Target: RNA polymerase sigma-70 region 2 domain-containing protein, from Sphingomonadaceae: MPAQSAQSALPPLPHLPQRLEVTARRFAAMPREDAESAIDLQVAVAIREWRVSDATFWQRVKFRSRMIRTATSHRSSTARKE
Starting antibody Fv (H: marks the heavy chain, L: the light chain; residues are numbered sequentially along each chain): VH: QVQLVESGGGVVQPGGSLRLSCAASGFIFSDYDMHWVRQVPGKGLEWVAIILLFLDYKYYADSVQGRFTISRDNSKKTLFLRMNSLRAEDTAVYYCAKQDLDLDSLDYWGQGTLVTVSS VL: DIQMTQSPSTLSASVGDRVTITCRASQGISDYLAWYQQKPGKAPKLLIYKADDLESGVPSRFSGSGSGTEFTLTITSLQPEDFATYYCQQFYRGFTFGQGTKVEIK

Predicted starting complex, target first:
Amino acid sequence: MPAQSAQSALPPLPHLPQRLEVTARRFAAMPREDAESAIDLQVAVAIREWRVSDATFWQRVKFRSRMIRTATSHRSSTARKE
Amino acid sequence: QVQLVESGGGVVQPGGSLRLSCAASGFIFSDYDMHWVRQVPGKGLEWVAIILLFLDYKYYADSVQGRFTISRDNSKKTLFLRMNSLRAEDTAVYYCAKQDLDLDSLDYWGQGTLVTVSS
Amino acid sequence: DIQMTQSPSTLSASVGDRVTITCRASQGISDYLAWYQQKPGKAPKLLIYKADDLESGVPSRFSGSGSGTEFTLTITSLQPEDFATYYCQQFYRGFTFGQGTKVEIK
Repeated sequence: MPAQSAQSALPPLPHLPQRLEVTARRFAAMPREDAESAIDLQVAVAIREWRVSDATFWQRVKFRSRMIRTATSHRSSTARKE
Repeated sequence: QVQLVESGGGVVQPGGSLRLSCAASGFIFSDYDMHWVRQVPGKGLEWVAIILLFLDYKYYADSVQGRFTISRDNSKKTLFLRMNSLRAEDTAVYYCAKQDLDLDSLDYWGQGTLVTVSS
Repeated sequence: DIQMTQSPSTLSASVGDRVTITCRASQGISDYLAWYQQKPGKAPKLLIYKADDLESGVPSRFSGSGSGTEFTLTITSLQPEDFATYYCQQFYRGFTFGQGTKVEIK
């Protein structure tokens, strides 16, 4: 199945909210340092403003984007071994 | 088949302490923010505390700030509420509750444990 | 803090009635609102999340609407099992509940 054009080659996890997965794939497509700095700022702003659920959302984006990156890198490495 | 089971309620004197536990099963406990909510018998629901899934962040209602401590043990899939300096107005049924992945509801609740603070 | 005000506090109704409960926020909360049903001696049960999305297993006679500061829960044909207390809760800034609305048999 072809990868989505704006997204990682991995299929979305079942049962994850679509907003989380779409956002994480967007950040996984950025350079990691830039992506995580932007996410960390969003977490800090949410915490300061007592928007606690938003802080959790952004931390989940960070974690999921790391997982997408790792899986994408692993697939690319596997494909080259042919 | 998410299950949440509270325990540790009972009768205690004003100024006393109690520790509530909430045993969780049927979901990946460490992936979710967890809450305590209380209800004075015959009255409405009052949010008490949250512990986030990450960074061990904890937030409390003003009415309990400085007296209550929420904590979690992810390896034991257990949520805790340590209650110190208890007052008569802390008398309530205490529920643990799981926040959903969309972060906009408490989708599963325990059956609650009664705390009575009486002189 | 965001305060949530429910109205009415108590509502008397008959089986088959259309029932509407209102929840008003003291400031805008977007659609970050849930509705719960609670029967005596039981834990609350989630009915509606995100203001208007029905939780799995909840009968379609329940519906939610609203955004911003004003929200409604509607039961289009009240059934005997719907006599209960209903609460709203906001998740935008903090986790405040409304004071509840008791729906009683007339």
Every structure and every verdict on binding given here is a prediction that rests on a modelled interface score, and none of it is measured.

The first variant combines H:D31N, H:D33H and H:L55G, and it is predicted to bind far worse than the parent sequence, which stays unchanged. In the parent, the backbone of H:Asp31 in CDR-H1 hydrogen-bonds to target Arg60, and H:Asp33 hydrogen-bonds to target Thr56 and packs against it. H:Leu55 in CDR-H2 has no steady contact. The variant's placement is too uncertain for its new contacts to be read. Glycine may loosen the CDR-H2 loop, but the three mutations are not separated.

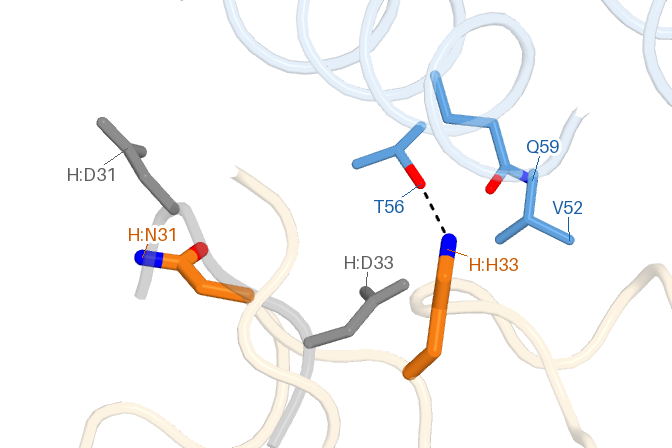
Close-up of H:D31N and H:D33H with target residues Val52, Thr56 and Gln59; the old side chains are gray, the new ones orange and the target's residues blue. Each close-up shows one of several predicted models, with close polar atoms joined by dashes; only those that persist from model to model count as bonds in the text.

H:D104V is a single mutation in CDR-H3, and it is predicted to be advantageous; the variant becomes the parent sequence. Neither H:Asp104 nor H:Val104 holds a steady contact with the target. The visible gains lie in the light chain, where L:Tyr32 now hydrogen-bonds to target Asp54 and packs on it, and L:Tyr92 packs on target Arg51. Replacing a charged side chain with a nonpolar one may suit this part of the loop, but the contacts do not show how it leads to those gains.

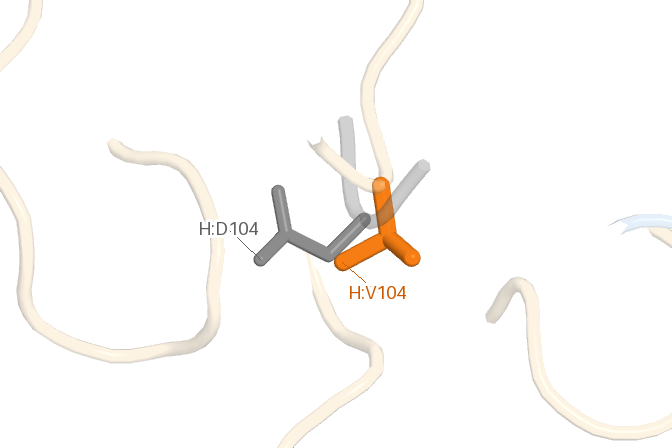
Close-up of H:D104V, with no target residue close enough to be drawn.

The next variant carries H:Q99M + H:S105A + L:E55L, and its predicted binding is strongly reduced, so the parent sequence is kept. H:Gln99 in CDR-H3 hydrogen-bonds to target Ser53, while H:Ser105 and L:Glu55, the latter in CDR-L2, have no steady contact. Methionine's side chain cannot hydrogen-bond as glutamine's does. That is only a possible contributor, because the model gives no reliable new pose and the mutations come together.

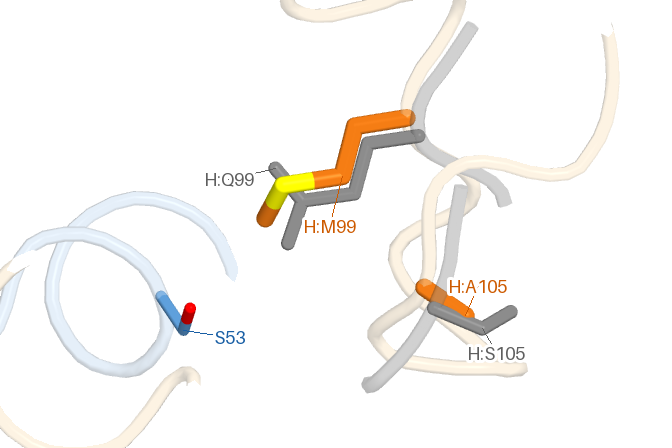
Close-up of H:Q99M and H:S105A with target residue Ser53.

H:D33Y + H:L52I + L:Y32K is predicted to be severely damaging and is not carried forward. The mutations touch three established contacts: the hydrogen bond and packing of H:Asp33 at target Thr56, the packing of H:Leu52 on target Val52, and the hydrogen bond and packing of L:Tyr32 at target Asp54. None can be traced in the variant, whose modelled pose is unreliable. Tyrosine is much larger than aspartate, so crowding around H:33 is one possible reason, though the combination hides each mutation's share.

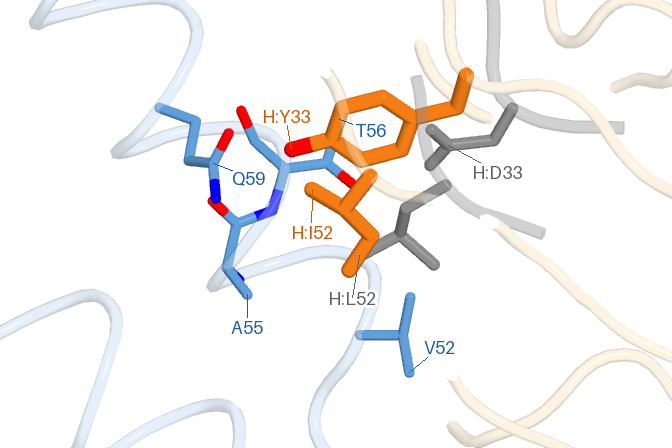
Close-up of H:D33Y and H:L52I with target residues Val52, Ala55, Thr56 and Gln59.

L:Y32L, alone in CDR-L1, underperforms the parent sequence in silico, and the parent stands. L:Tyr32 hydrogen-bonds to target Asp54 and packs on it, whereas L:Leu32 keeps no steady contact. New packing of H:Phe54 on target Phe63 and of H:Leu101 on target His15 does not make up the difference. A likely reason is that leucine's nonpolar side chain is a poor match for the charged Asp54.

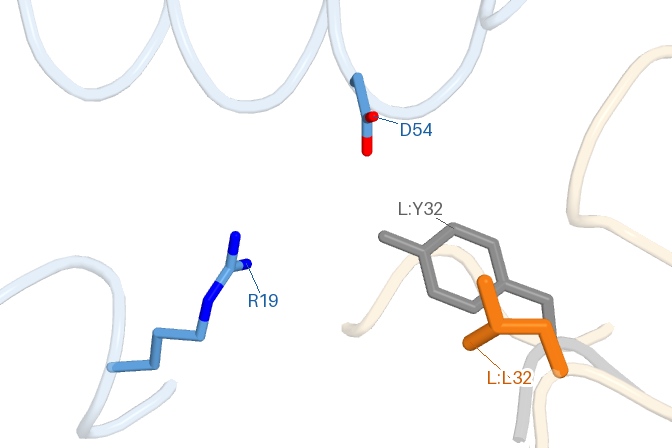
Close-up of L:Y32L with target residues Arg19 and Asp54.

The variant with H:L52M, H:Y57W, H:Q99T and L:R93W is predicted to bind far worse, leaving the parent sequence in place. In the parent, H:Leu52 packs on target Val52, H:Tyr57 packs on target Ile47, and H:Gln99 hydrogen-bonds to target Ser53. L:Arg93 in CDR-L3 hydrogen-bonds to the backbone of target Glu49 and packs on target Trp50. No trustworthy contacts replace these. Tryptophan at L:93 gives up a positive charge close to the acidic Glu49, which may matter, but four mutations share the result.

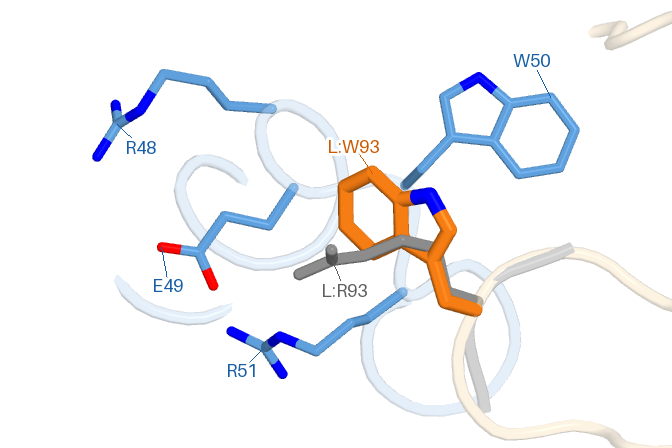
Close-up of L:R93W, laid onto the earlier design's pose, with target residues Arg48, Glu49, Trp50 and Arg51.

L:Y32W + L:Y92W + L:G94A is predicted to be highly damaging, and the parent sequence remains. L:Trp32 packs on target Ser53 and Asp54 but loses the hydrogen bond to Asp54. L:Trp92 only grazes target Trp50 and Arg51, where L:Tyr92 had packed on Arg51. L:Ala94 merely brushes Trp50, and the backbone-to-backbone hydrogen bond that L:Gly94 made there is gone. The added bulk may disturb the fit of the light-chain loops, though no single mutation can be blamed.

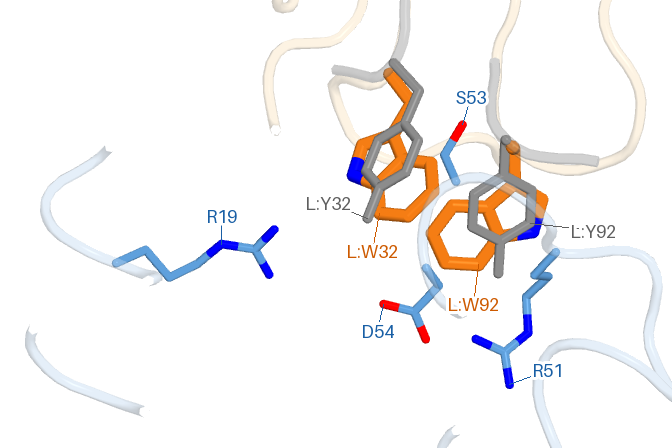
Close-up of L:Y32W and L:Y92W with target residues Arg19, Arg51, Ser53 and Asp54.

L:F91I changes one residue in CDR-L3, and predicted binding is greatly reduced; the mutation is dropped. L:Phe91 makes only marginal contact with target Ser53, and the position of L:Ile91 cannot be read with confidence. The lost contact looks too small for so large a drop, so the contacts leave this result unexplained.

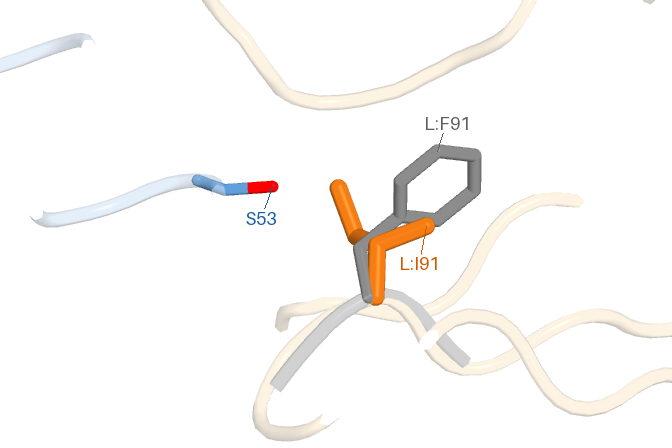
Close-up of L:F91I, laid onto the earlier design's pose, with target residue Ser53.

With H:Y32V in CDR-H1, the variant is predicted to bind worse, and the parent sequence is retained. H:Tyr32 sits at the edge of target Arg60 with only slight contact, and H:Val32 does the same. H:Phe54 gains packing on target Phe63. Valine is smaller and lacks the aromatic ring, which may matter beside the arginine, but the nearly unchanged contact makes this a tentative reading.

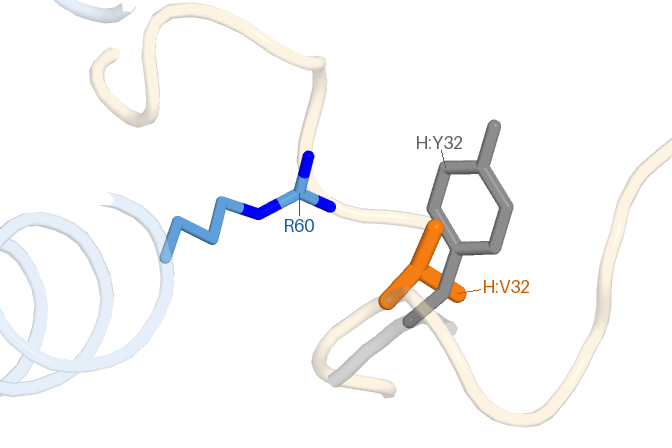
Close-up of H:Y32V with target residue Arg60.

The combination H:D33H, H:L53Y, L:I29V and L:R93K is predicted to be helpful, and it is carried forward as the new parent sequence. H:His33 keeps both the hydrogen bond and the packing at target Thr56. H:Leu53 had packed on target Arg60; H:Tyr53 instead hydrogen-bonds to Arg60 and packs on Thr56. L:Val29, like L:Ile29, has no steady contact, and L:Lys93 only skims target Glu49, Trp50 and Arg51. Elsewhere, H:Tyr59 gains a hydrogen bond to the backbone of target Ile47, H:Leu103 packs on Arg60, and L:Tyr32 packs on target Ser53. The backbone hydrogen bond from H:Asp31 to Arg60 and the packing of H:Asp102 on target Pro17 are lost. Tyrosine's polar group may suit the surroundings of Arg60 better than leucine does, but the four mutations share the credit.

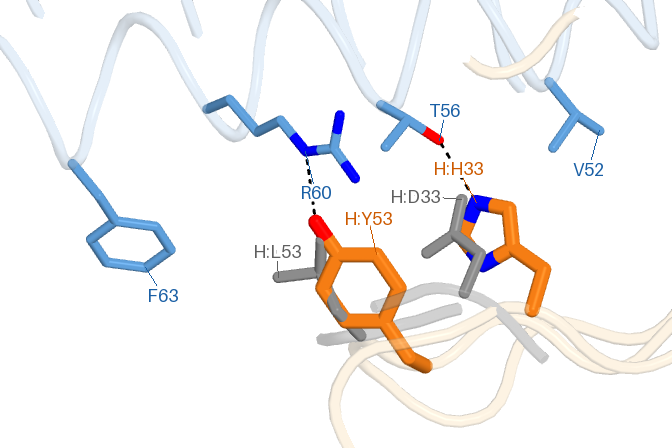
Close-up of H:L53Y and H:D33H with target residues Val52, Thr56, Arg60 and Phe63.

H:Y57K + H:Q99D + H:L103K outperforms the parent sequence in silico and replaces it. H:Lys57 in CDR-H2 still packs on target Ile47, as H:Tyr57 did. In CDR-H3, H:Asp99 loses the hydrogen bond to target Ser53, and H:Lys103 loses its backbone hydrogen bond to Ser53 and its packing on Ser53, Thr56 and Arg60. H:Tyr53 also gives up its hydrogen bond to Arg60 and its packing on Thr56. In exchange, H:Leu55 packs on Ile47, H:Leu101 on Arg60 and H:Asp102 on Pro17. Lysine's long hydrocarbon chain can plausibly cover Ile47, but the contacts do not fully explain the gain, and no single mutation earns it.

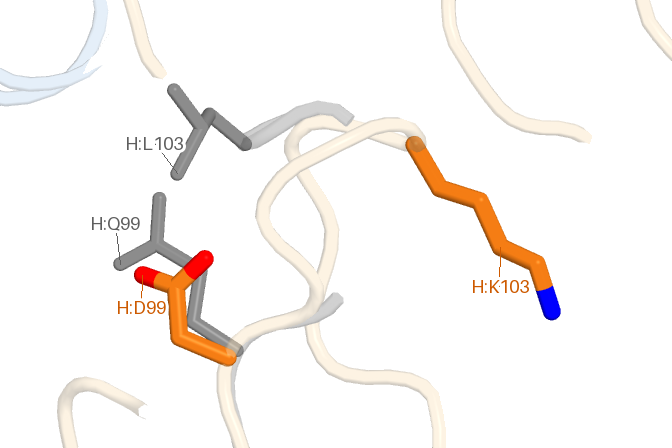
Close-up of H:L103K and H:Q99D, with the old binder laid onto the new pose and no target residue close enough to be drawn.

L:F91T is predicted to be tolerated, with binding about the same, so the parent sequence does not change. In this parent, the backbone of L:Phe91 hydrogen-bonds to target Ser53, and L:Thr91 makes the same bond. Because the side chain is not what makes this contact, a smaller, more polar one can plausibly take its place.

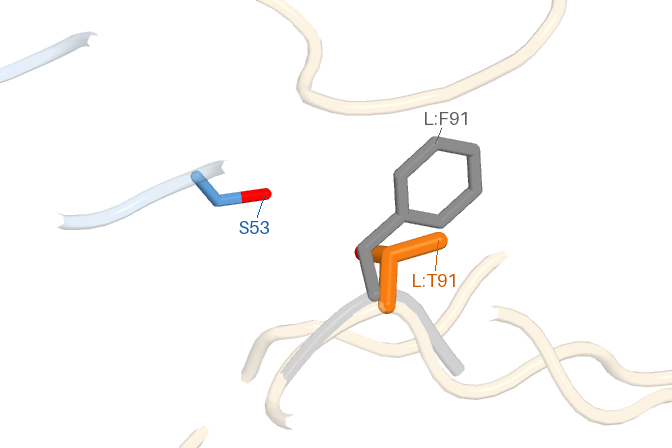
Close-up of L:F91T with target residue Ser53.

H:L52V + H:Y53H + L:Y32F + L:G94Y is predicted to be harmful and is set aside. H:Val52 still packs on target Val52, while H:His53 loses the light contact that H:Tyr53 had with target Thr56, Gln59 and Arg60. L:Phe32 keeps its packing on Ser53 and Asp54 without the hydrogen bond to Asp54. L:Tyr94 packs on target Trp50 but loses the backbone pairing of L:Gly94. H:His33 gains packing on Val52 and L:Lys93 on Trp50, while H:Trp47 loses its packing on Trp50. Tyrosine's size at L:94 may be incompatible with the backbone pairing, but the mutations are not tested apart.

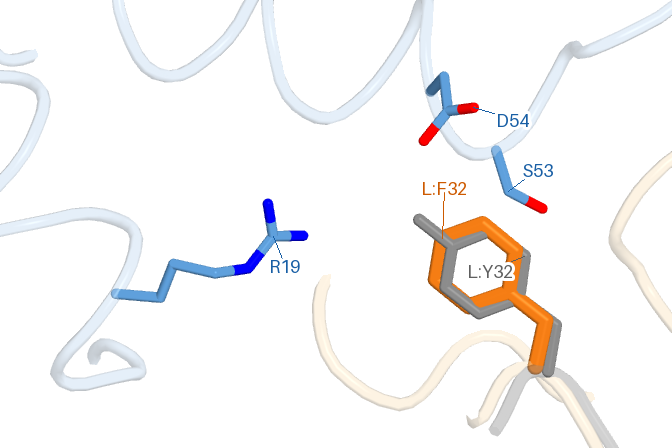
Close-up of L:Y32F with target residues Arg19, Ser53 and Asp54.

For L:F91L, predicted binding is essentially unchanged, and the parent sequence is kept. The backbone hydrogen bond to target Ser53 persists, and H:Val104 gains packing on the same residue. As leucine is also nonpolar, the change in character is modest, which fits the level result.

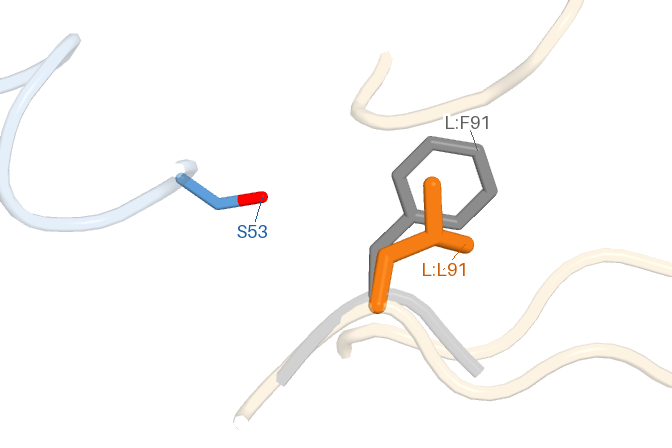
Close-up of L:F91L with target residue Ser53.

H:I50V, H:F54V and H:L101W together are predicted to be harmless, ranking level with the parent sequence, which stays. H:Val50 loses a faint contact with target Val52. H:Val54 packs on target Gln59 and Phe63, where H:Phe54 had covered Ala55, Thr56 and Gln59. H:Trp101 packs on target Leu20 as well as on Thr56 and Arg60, which H:Leu101 already reached. H:Tyr53 gains a hydrogen bond to Arg60, and H:Leu55 packs on target Val43 and Gln59, but H:Asp102 loses its salt bridge with Arg60. Tryptophan's larger surface may offset the smaller valines, though only the sum is known.

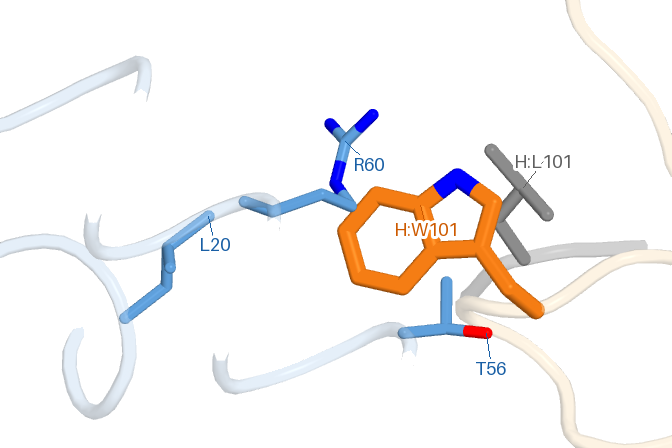
Close-up of H:L101W, with the old binder laid onto the new pose, and target residues Leu20, Thr56 and Arg60.

The variant H:H33L + H:L101E + H:D102L is predicted to bind much worse and goes no further. H:Leu33 loses the hydrogen bond to target Thr56 and only brushes Thr56 and Val52. H:Glu101 packs on Thr56 and forms a salt bridge with target Arg60, but H:Leu102 gives up both the salt bridge of H:Asp102 with Arg60 and its packing on Pro17, keeping a faint touch on target Leu16. New hydrogen bonds to Arg60, from the backbone of H:Asp31 and from H:Tyr53, do not rescue it. Leucine's lack of polar groups at H:33 and H:102 may be the problem, though the mutations come as a set.

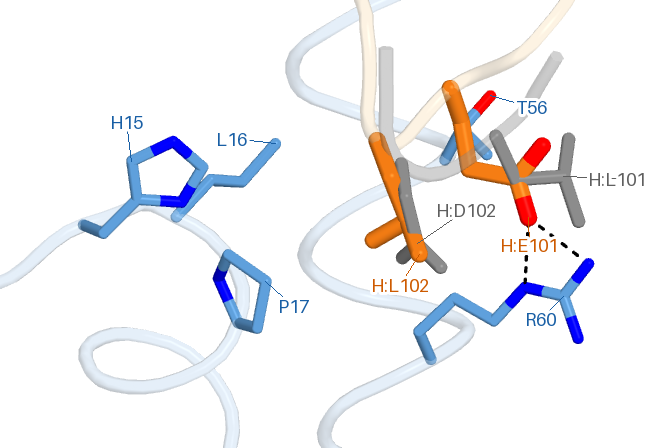
Close-up of H:D102L and H:L101E with target residues His15, Leu16, Pro17, Thr56 and Arg60.

H:F54N, a lone mutation in CDR-H2, is predicted to be damaging, and the parent sequence holds. H:Phe54 packs on target Ala55, Thr56 and Gln59, along one helix; H:Asn54 barely reaches Gln59. Asparagine is smaller and polar, so it probably cannot replace the nonpolar surface that phenylalanine buries there.

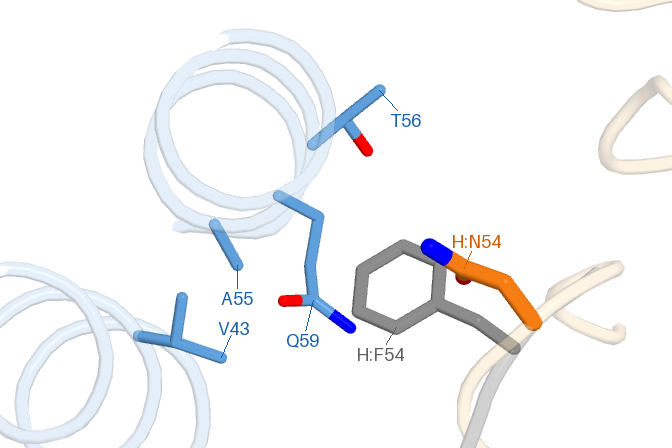
Close-up of H:F54N with target residues Val43, Ala55, Thr56 and Gln59.

L:Y32S is predicted to leave binding about the same, and the parent sequence is not replaced. L:Ser32 loses the hydrogen bond to target Asp54 and the packing on Ser53 and Asp54, and the backbone hydrogen bond from L:Phe91 to Ser53 disappears too. The contacts alone would suggest a loss. Serine is small and polar, so it may at least sit harmlessly near Asp54.

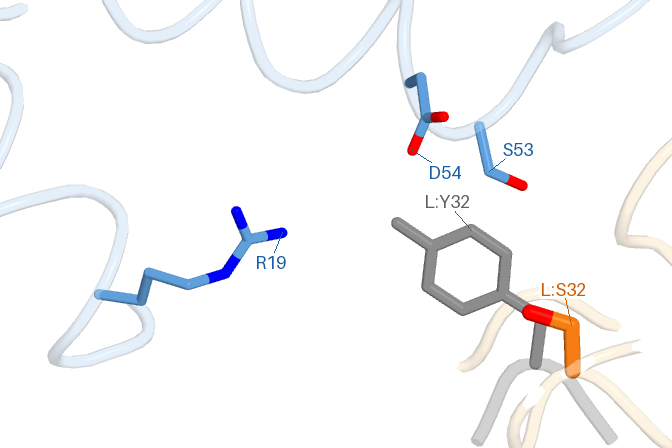
Close-up of L:Y32S with target residues Arg19, Ser53 and Asp54.

The best design overall is the variant that added H:Y57K, H:Q99D and H:L103K, which also carries H:D104V, H:D33H, H:L53Y, L:I29V and L:R93K. It is predicted to bind far better than the starting Fv.
Final design: VH: QVQLVESGGGVVQPGGSLRLSCAASGFIFSDYHMHWVRQVPGKGLEWVAIILYFLDKKYYADSVQGRFTISRDNSKKTLFLRMNSLRAEDTAVYYCAKDDLDKVSLDYWGQGTLVTVSS VL: DIQMTQSPSTLSASVGDRVTITCRASQGVSDYLAWYQQKPGKAPKLLIYKADDLESGVPSRFSGSGSGTEFTLTITSLQPEDFATYYCQQFYKGFTFGQGTKVEIK

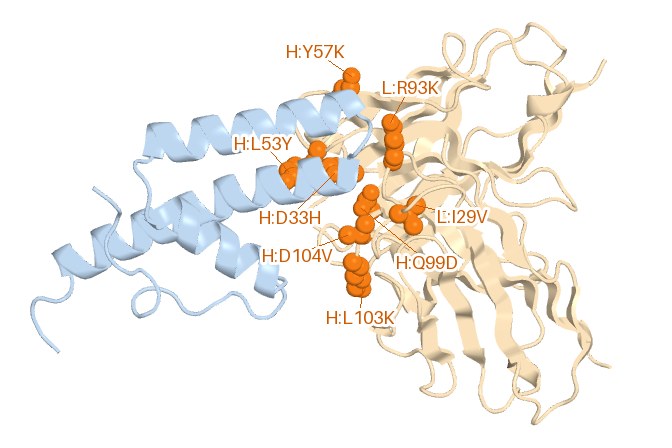
The whole final complex, with the target pale blue, the binder pale orange and the side chains that differ from the start shown as orange spheres.

Taken together, the predictions favor a binder that covers the helical stretch from Val52 to Arg60 with its heavy chain and borders it with its light chain. H:54 needs a large nonpolar side chain: phenylalanine serves well, asparagine alone is worse, and valine is level only alongside other changes. H:33 favors a side chain that can hydrogen-bond to Thr56, such as aspartate or histidine; leucine and tyrosine appear only in losing combinations. H:57 can be tyrosine or lysine, both of which pack on Ile47. Near Arg60, the predictions favor keeping H:Tyr32 and the acidic H:Asp102, although the evidence for H:102 comes from combinations. At H:104, valine is preferred to aspartate.

In the light chain, L:94 is best left as glycine, since alanine and tyrosine both lose the backbone pairing with Trp50, albeit in mixed variants. L:93 accepts arginine or lysine, while tryptophan occurs only in a losing set. L:32 suits tyrosine, and serine is tolerated, but leucine is to be avoided beside Asp54. L:91 tolerates threonine or leucine in the later parent, while isoleucine fares far worse in an earlier one, so that position calls for caution. More broadly, the predictions warn against nonpolar replacements where a polar contact is already in place, and against extra bulk in the tightly fitted light-chain loops.